Student: The target is an archaeal phosphoribosylaminoimidazole-succinocarboxamide synthase, an enzyme of purine biosynthesis.

Its sequence is: MEKISEGKTKEVFSLDNEHVLLRFKDSVTAGDGAKADIIDGKGILNAQTSALLFRLLERDGIETHYVGMKDERTMIVKRLAMIPVEVVLRNYATGSIVKRLPIKEGEAFNPPIVEFFLKDDARHDPLLNYHHMRHLKLMNEEEARLVEEVMVRVNQTLSKVISKMGLILYDFKLEFGRVNGRLVVGDEISLDSMRVRDPTGRILDKDLYRKGYPLDQVKASYVEFLDRLRSVA

The starting minibinder, 86 residues long, is: SAEERRDRRQQDDMNRIYRATQAIIKSDDPDKEARLRALYRQLRALLAEDLNPAIRRRADALKTSLEFNIEAARRDDARRAATGRS

Modelled complex:
């Protein structure tokens, strides 16, 4: 099979005219790739977590690119024309929003805040508004409103399952692509793309890596999340 | 202050209930449902207090987890009773 592209954490292979393979690597990165490490088995953990969460979204009527698994680290997905925008929904304040705005760490957002960022490493993924997205031909206003509605629906599904696990969803990132005139959820949903804490305040997600925690502790947290997800899904 | 001491005590209580819940979930304890219900009662008492939003958010997540696991334990007990062996 022909490799189409390779990113920091995944390889993309062409399967056929309507499908691609996403092979999850064991690499973990932060700071636009300035910090990089290998965590043995991480790709499997993220692929398995993403598969379960995509299936939950599909069950709740949310269309995703997920089709199935080729092997334990390789997802079969619909071929999408990916939109180079990261869409973030925030239930509680942490990460970049605390640095960018006068908002206190842990502050609740009611309703949740949805933000759009351009995927551009050289520009450090700058914040986009509707006017920017229209001008750059990323999304028109109708599409952006539909994406916001999808983010809210996804938040409901994810928050419900994560709460059953005894955990708290702070925020998550999705990416969207187009196929046959439809906007479809793509990429992955894992602890690389979500912020999750337990009730004691313990971080389970990739912020552990960003903060310099030992790699075996990062891996143990990803294993714990997948185990809990399997027990409630 | 008194408020800070109350918040610290409430967070400590919530942490204790959470850790005990996780330990019971992972165990093979035959009294699992009863033990989870005892923790649920403690959590409901905590939720009746005046909690700051951060503590309430954490307690609410734990409440959801306890409710799910109590029902799971009850279903396990019902399955064992239906087979006529325990």
């Amino acid at each position: 099979m022909e490799k189409i592209s390779e990113g920091k954490t995944k390889e993309v292979f062409s399967l056929d005219n309507e499908h691609v393979l996403l092979r999850f690597k064991d690499s973990v990165t932060a700071g636009d790739g300035a910090k990089a490490d290998i965590i043995d088995g991480k790709g499997i953990l993220n692929a398995q977590t993403s598969a379960l969460l995509f299936r939950l979204l599909e069950r709740d009527g949310i269309e995703t690119h997920y089709v199935g698994m080729k092997d334990e680290r390789t997802m079969i997905v619909k071929r999408l024309a990916m939109i180079p925008v990261e869409v973030v929904l925030r239930n509680y304040a942490t990460g970049s929003i605390v640095k960018r705005l006068p908002i206190k760490e842990g502050e609740a957002f009611n309703p949740p805040i949805v933000e759009f960022f351009l995927k551009d490493d050289a520009r450090h993924d700058p914040l986009l508004n509707y006017h920017h997205m229209r001008h750059l031909k990323l999304m028109n206003e109708e599409e952006a409103r539909l994406v916001e509605e999808v983010m809210v629906r996804v938040n409901q599904t994810l928050s419900k399952v994560i709460s059953k696990m005894g955990l708290i969803l702070y925020d998550f990132k999705l990416e969207f692509g187009r196929v046959n005139g439809r906007l479809v959820v793509g990429d992955e949903i894992s602890l690389d793309s979500m912020r999750v804490r337990d009730p004691t305040g313990r971080i389970l997600d990739k912020d552990l890596y960003r903060k310099g925690y030992p790699l075996d502790q990062v891996k143990a947290s990803y294993v714990e999340f997948l185990d809990r997800l399997r027990s409630v899904a | 202050s008194a408020e800070e001491r109350r918040d610290r005590r409430q967070q400590d209580d919530m942490n204790r209930i959470y850790r005990a819940t996780q330990a019971i979930i992972k165990s093979d304890d035959p009294d699992k449902e009863a033990r989870l219900r005892a923790l649920y009662r403690q959590l409901r008492a905590l939720l009746a207090e005046d909690l700051n939003p951060a503590i309430r958010r954490r307690a609410d997540a734990l409440k959801t987890s306890l409710e799910f696991n109590i029902e799971a334990a009850r279903r396990d007990d019902a399955r064992r009773a239906a087979t006529g062996r325990s």

Where do they meet?

Tutor: The target's site includes helix residues S163, K164, R228 and V232, strand residue I168, and loops bearing Y92, G106, G166, L167 and D198 to T200. The binder faces it with helices 1 and 3. All structures and binding outcomes here are computed, not measured.

Student: What comes of Q to N at position 22, R to M at position 57 and A to E at position 61 in the binder?

Tutor: This variant scores far below the parent sequence, meaning the best design so far. In the parent, Q22 on helix 1 grazes target R228. On helix 3, R57 lies against target Y92 and I168 and hydrogen-bonds to the G106 backbone, while A61 lightly touches target S163 and G166 to I168. The variant cannot be placed reliably, and no single mutation can be blamed.

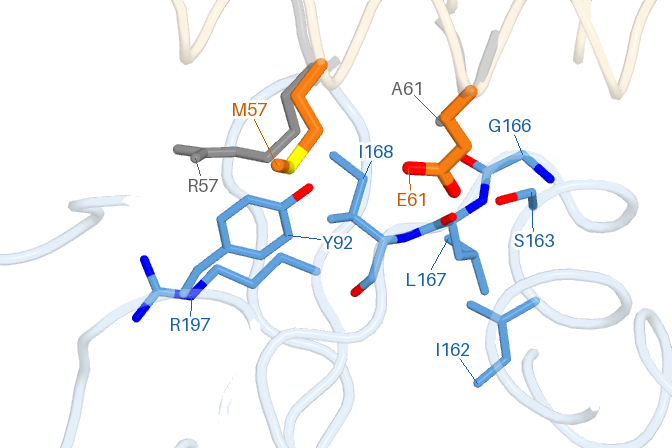
R to M at position 57 and A to E at position 61 are overlaid on the parent's pose near target Y92 and I168, with old side chains gray, new ones orange and target residues blue. Here and below, any dashes link polar atoms that lie close in one sampled model; only those that persist from model to model count as bonds in the text.

Student: And F to A at position 68?

Tutor: That is expected to reduce affinity greatly. F68, on helix 3, rests against target K164 and V232. No dependable binding mode remains with alanine, probably because a methyl group cannot cover the same surface.

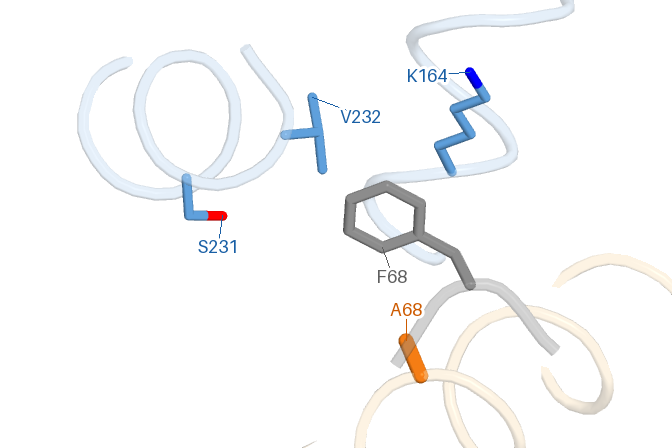
F to A at position 68 is shown with target K164, S231 and V232.

Student: How about A to V at position 61, F to I at position 68 and N to D at position 69?

Tutor: Together they are predicted to be highly deleterious. They enlarge position 61, remove the F68 ring and put a negative charge where N69 brushes target K164. The modelled complex is too uncertain to separate their effects.

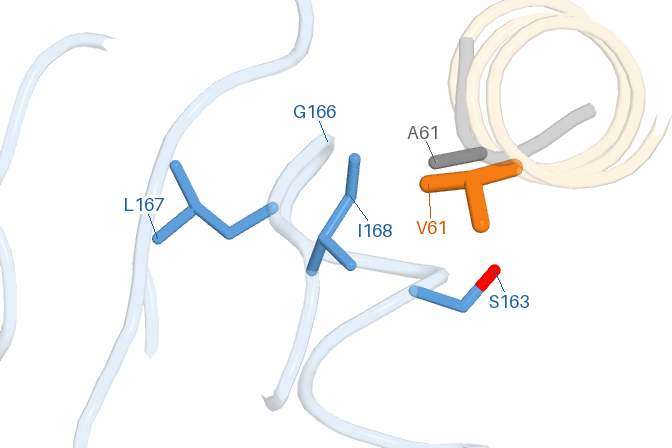
A to V at position 61 appears beside target S163, G166, L167 and I168.

Student: What about Q to A at position 22?

Tutor: It is expected to be a much weaker binder. Q22 only skims target R228, yet the variant has no reliable placement. That light contact does not explain so large a loss.

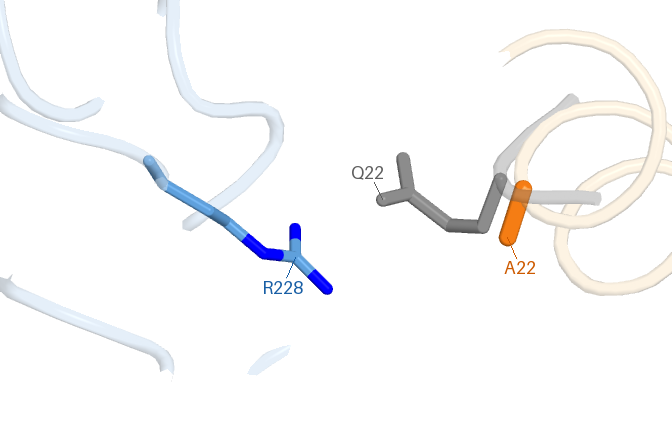
Q to A at position 22 is shown with target R228.

Student: Suppose we combine M to N at position 14, R to L at position 57 and T to L at position 64?

Tutor: The variant scores below the parent sequence. Originally M14, on helix 1, meets target P199, and T64, on helix 3, meets target S163 and K164. The new contacts are uncertain. Leucine cannot make the side-chain hydrogen bond of R57, which may contribute.

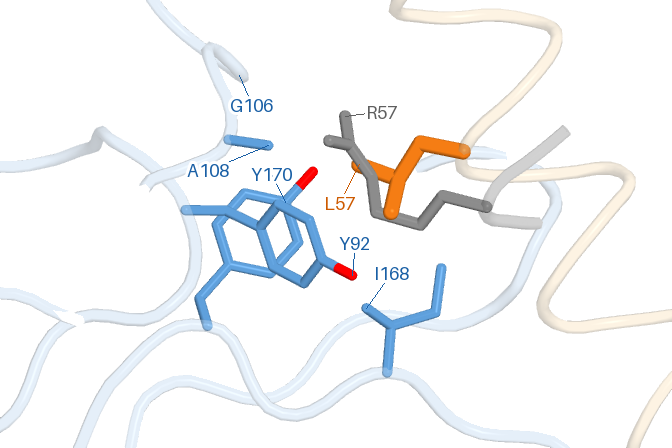
R to L at position 57 appears near target Y92, G106 and I168.

Student: What does R to K at position 57 do alone?

Tutor: It is predicted to be severely damaging. Lysine keeps the charge but yields no convincing complex. Arginine's longer reach and flat guanidinium group may be what let it lie against target Y92 and I168 while bonding to the G106 backbone.

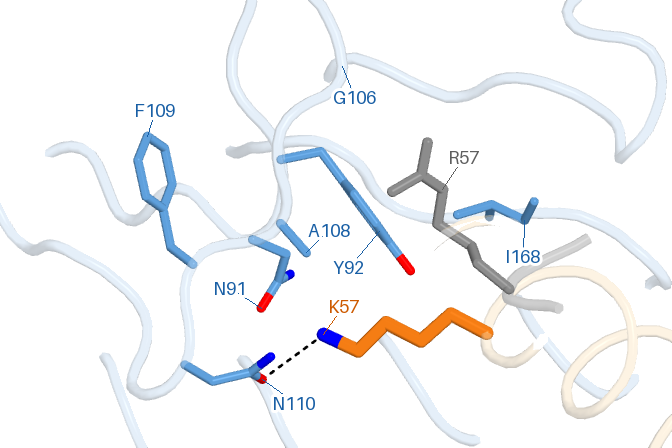
R to K at position 57 is shown with target Y92, G106, A108 and I168.

Student: And F to I at position 68 by itself?

Tutor: This scores far below the parent sequence. With no trustworthy arrangement for isoleucine either, hydrophobicity alone seems insufficient against target K164 and V232. This mutation could also account for the loss in the earlier combination containing it.

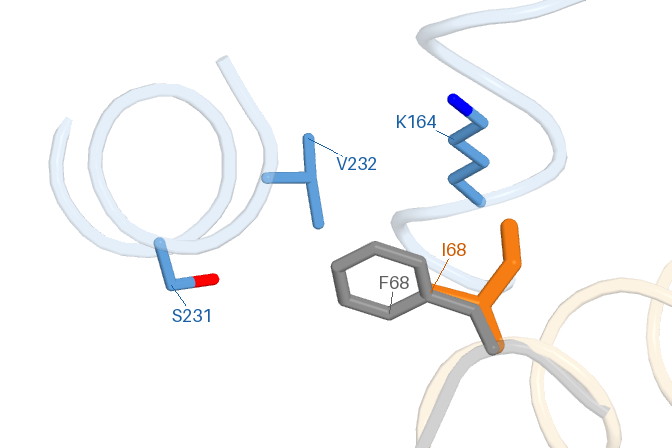
F to I at position 68 is overlaid on the parent's pose beside target K164, S231 and V232.

Student: How does A to Y at position 61 fare?

Tutor: It is expected to reduce affinity sharply. A61 sits close to target S163 and G166 to I168, where a bulky ring plausibly does not fit, though the variant's placement is unresolved.

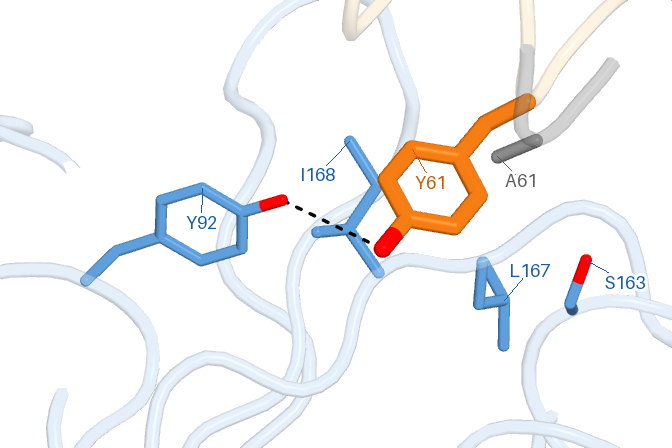
A to Y at position 61 appears with target Y92, S163, L167 and I168.

Student: What of Y to M at position 18, A to S at position 61 and T to Y at position 64?

Tutor: The set is predicted to be strongly deleterious. Y18, on helix 1, lies along target D198, P199 and T200 and hydrogen-bonds to R228. Methionine lacks both ring and hydroxyl, but without a settled structure the other mutations are suspects too.

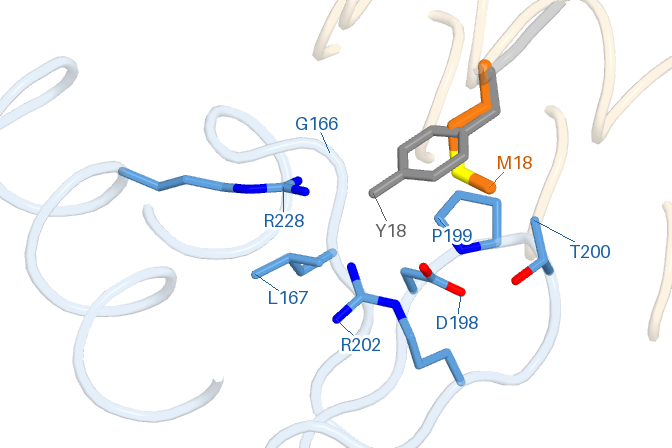
Y to M at position 18 is overlaid on the parent's pose near target D198, P199, T200 and R228.

Student: And T to N at position 64?

Tutor: A much weaker binder is expected. Threonine's compact, branched shape may fit against target S163 and K164 in a way that the more polar asparagine cannot. The new contacts cannot be assigned with confidence.

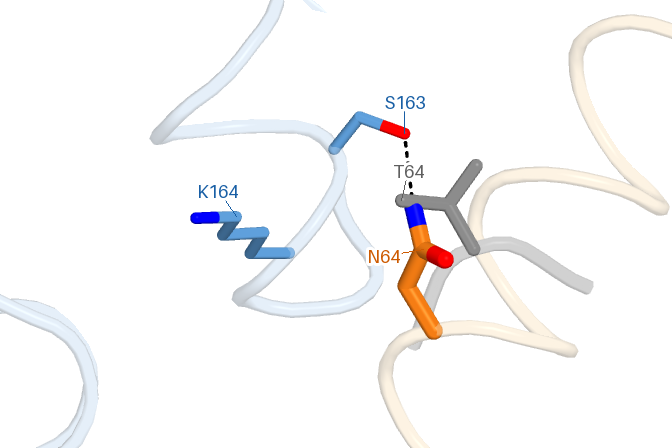
T to N at position 64 is shown beside target S163 and K164.

Student: What happens with N to Y at position 15?

Tutor: It is predicted to be neutral. N15, on helix 1, contacts target T200, and tyrosine reaches P199 as well. The added contact brings no evident gain, so the starting design remains the parent sequence.

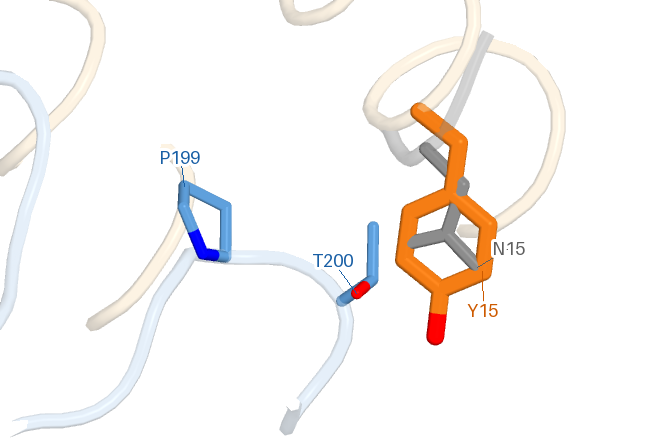
N to Y at position 15 appears with target P199 and T200.

Student: How about Y to Q at position 18, R to M at position 57 and F to W at position 68?

Tutor: That variant scores far below the parent sequence. It replaces the side chains facing target P199, Y92 and V232 all at once, and no credible complex emerges. Any of the mutations could be responsible.

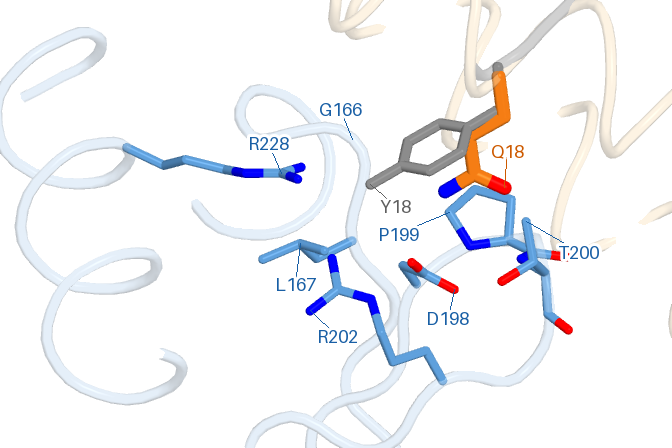
Y to Q at position 18 is overlaid on the parent's pose beside target D198, P199, T200 and R228.

Student: And A to M at position 54?

Tutor: This is expected to enhance affinity greatly. A54, on helix 3, has no consistent contact with the target, whereas methionine reaches target G106. Its long, flexible side chain probably fills space beside the loop that binder R57 already engages. M54 joins the parent sequence.

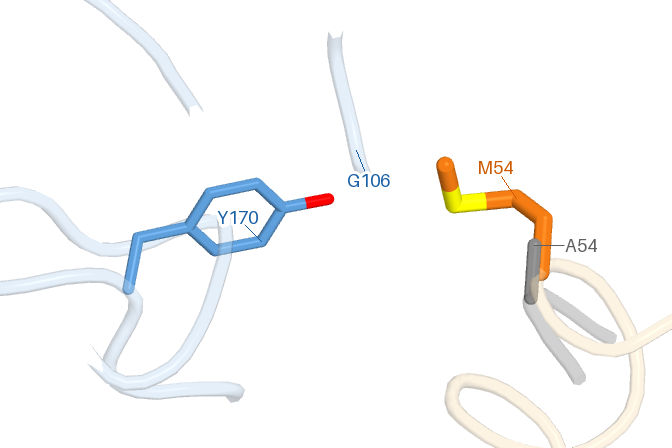
A to M at position 54 is shown with target G106 and Y170.

Student: On that parent, what does R to L at position 58 do?

Tutor: It is predicted to be very damaging. R58, on helix 3, spans target I168 and P199, and with leucine the binder's position becomes uncertain. Lost reach or lost charge may be the cause.

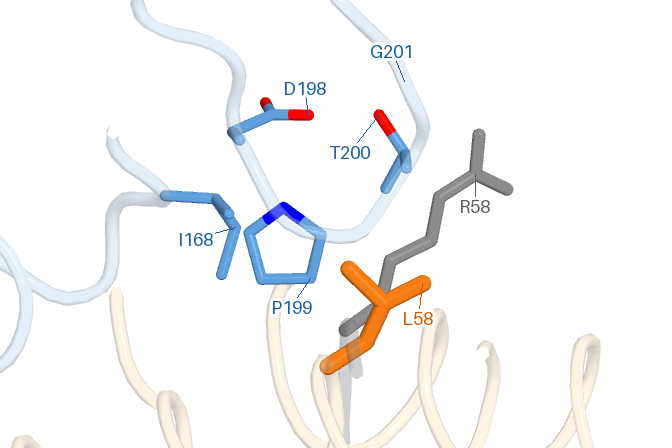
R to L at position 58 appears near target I168, D198 and P199.

Student: What about M to L at position 14, N to T at position 15 and A to V at position 61?

Tutor: The combination is predicted to be beneficial and becomes the parent sequence. L14 touches target P199 more lightly than methionine does, and T15 keeps the T200 contact. Where A61 in the preceding parent rests against target I168, V61 covers G166 and L167 too. Binder S65 also regains a hydrogen bond to the target's K164 backbone, present in the starting design. Valine may fill this space better, but its contribution is not isolated, and the earlier variant with V61 also lacks F68.

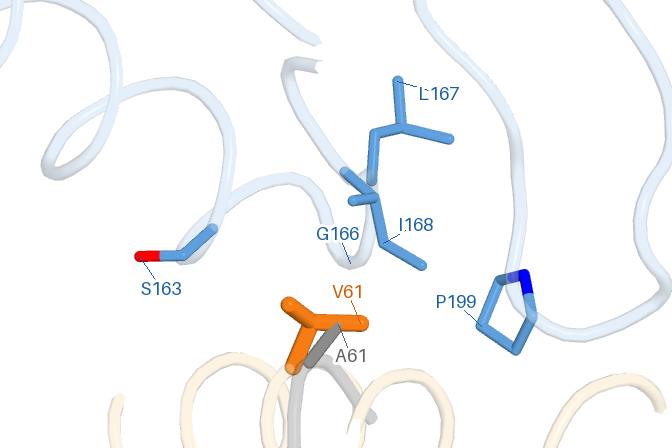
A to V at position 61 is shown with target G166, L167 and I168.

Student: And L to F at position 14?

Tutor: It scores far below the parent sequence, so L14 stays. Leucine only brushes target P199, and phenylalanine leaves no well-defined complex. A rigid ring might crowd that loop.

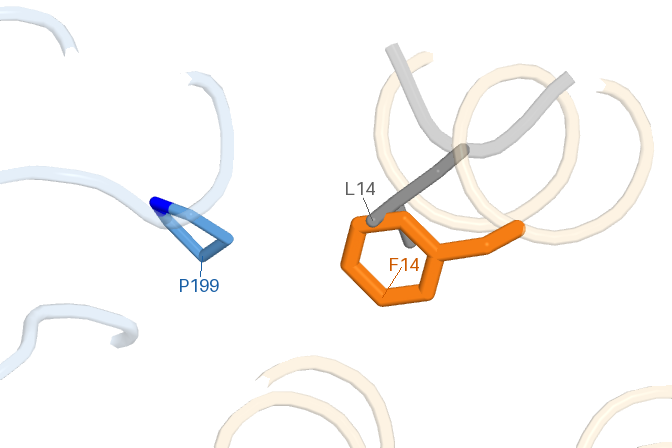
L to F at position 14 appears beside target P199.

Student: Which design ranks highest overall?

Tutor: The one carrying L14, T15, M54 and V61, which scores far above the start and has a confidently predicted interface.

Its sequence is: SAEERRDRRQQDDLTRIYRATQAIIKSDDPDKEARLRALYRQLRALLAEDLNPMIRRRADVLKTSLEFNIEAARRDDARRAATGRS

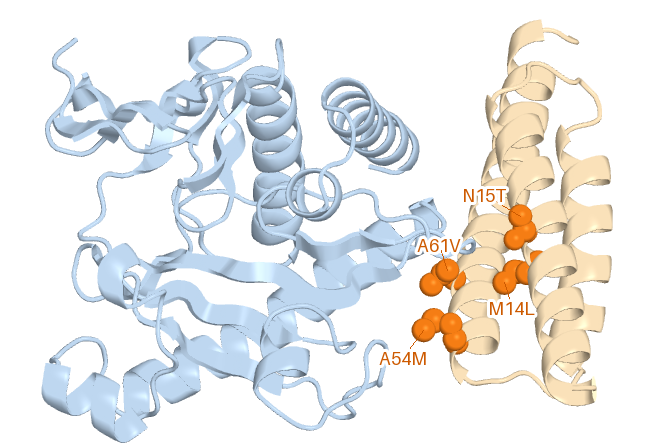
The whole final complex shows the target in pale blue and the binder in pale orange, with side chains that differ from the start as orange spheres.

Student: What does this target want from a binder?

Tutor: On helix 3, the predictions favor R57 against target Y92, I168 and the G106 backbone, R58 against P199, and the F68 ring against K164 and V232. Compact side chains suit the middle: V61 over target G166 to I168, T64 at S163, and S65 bonding to the K164 backbone. Methionine at 54 gives the clearest gain, although its G106 contact is not prominent in the final complex.

On helix 1, they favor Y18 along the target's D198 to T200 loop, hydrogen-bonding to D198 and R228, while binder Q11 bonds to the P199 backbone. Q22 is worth keeping despite its light contact, and position 15 seems permissive.

They disfavor aromatic rings at 14 and 61, alanine at 22, lysine at 57, leucine at 58, asparagine at 64, and alanine or isoleucine at 68.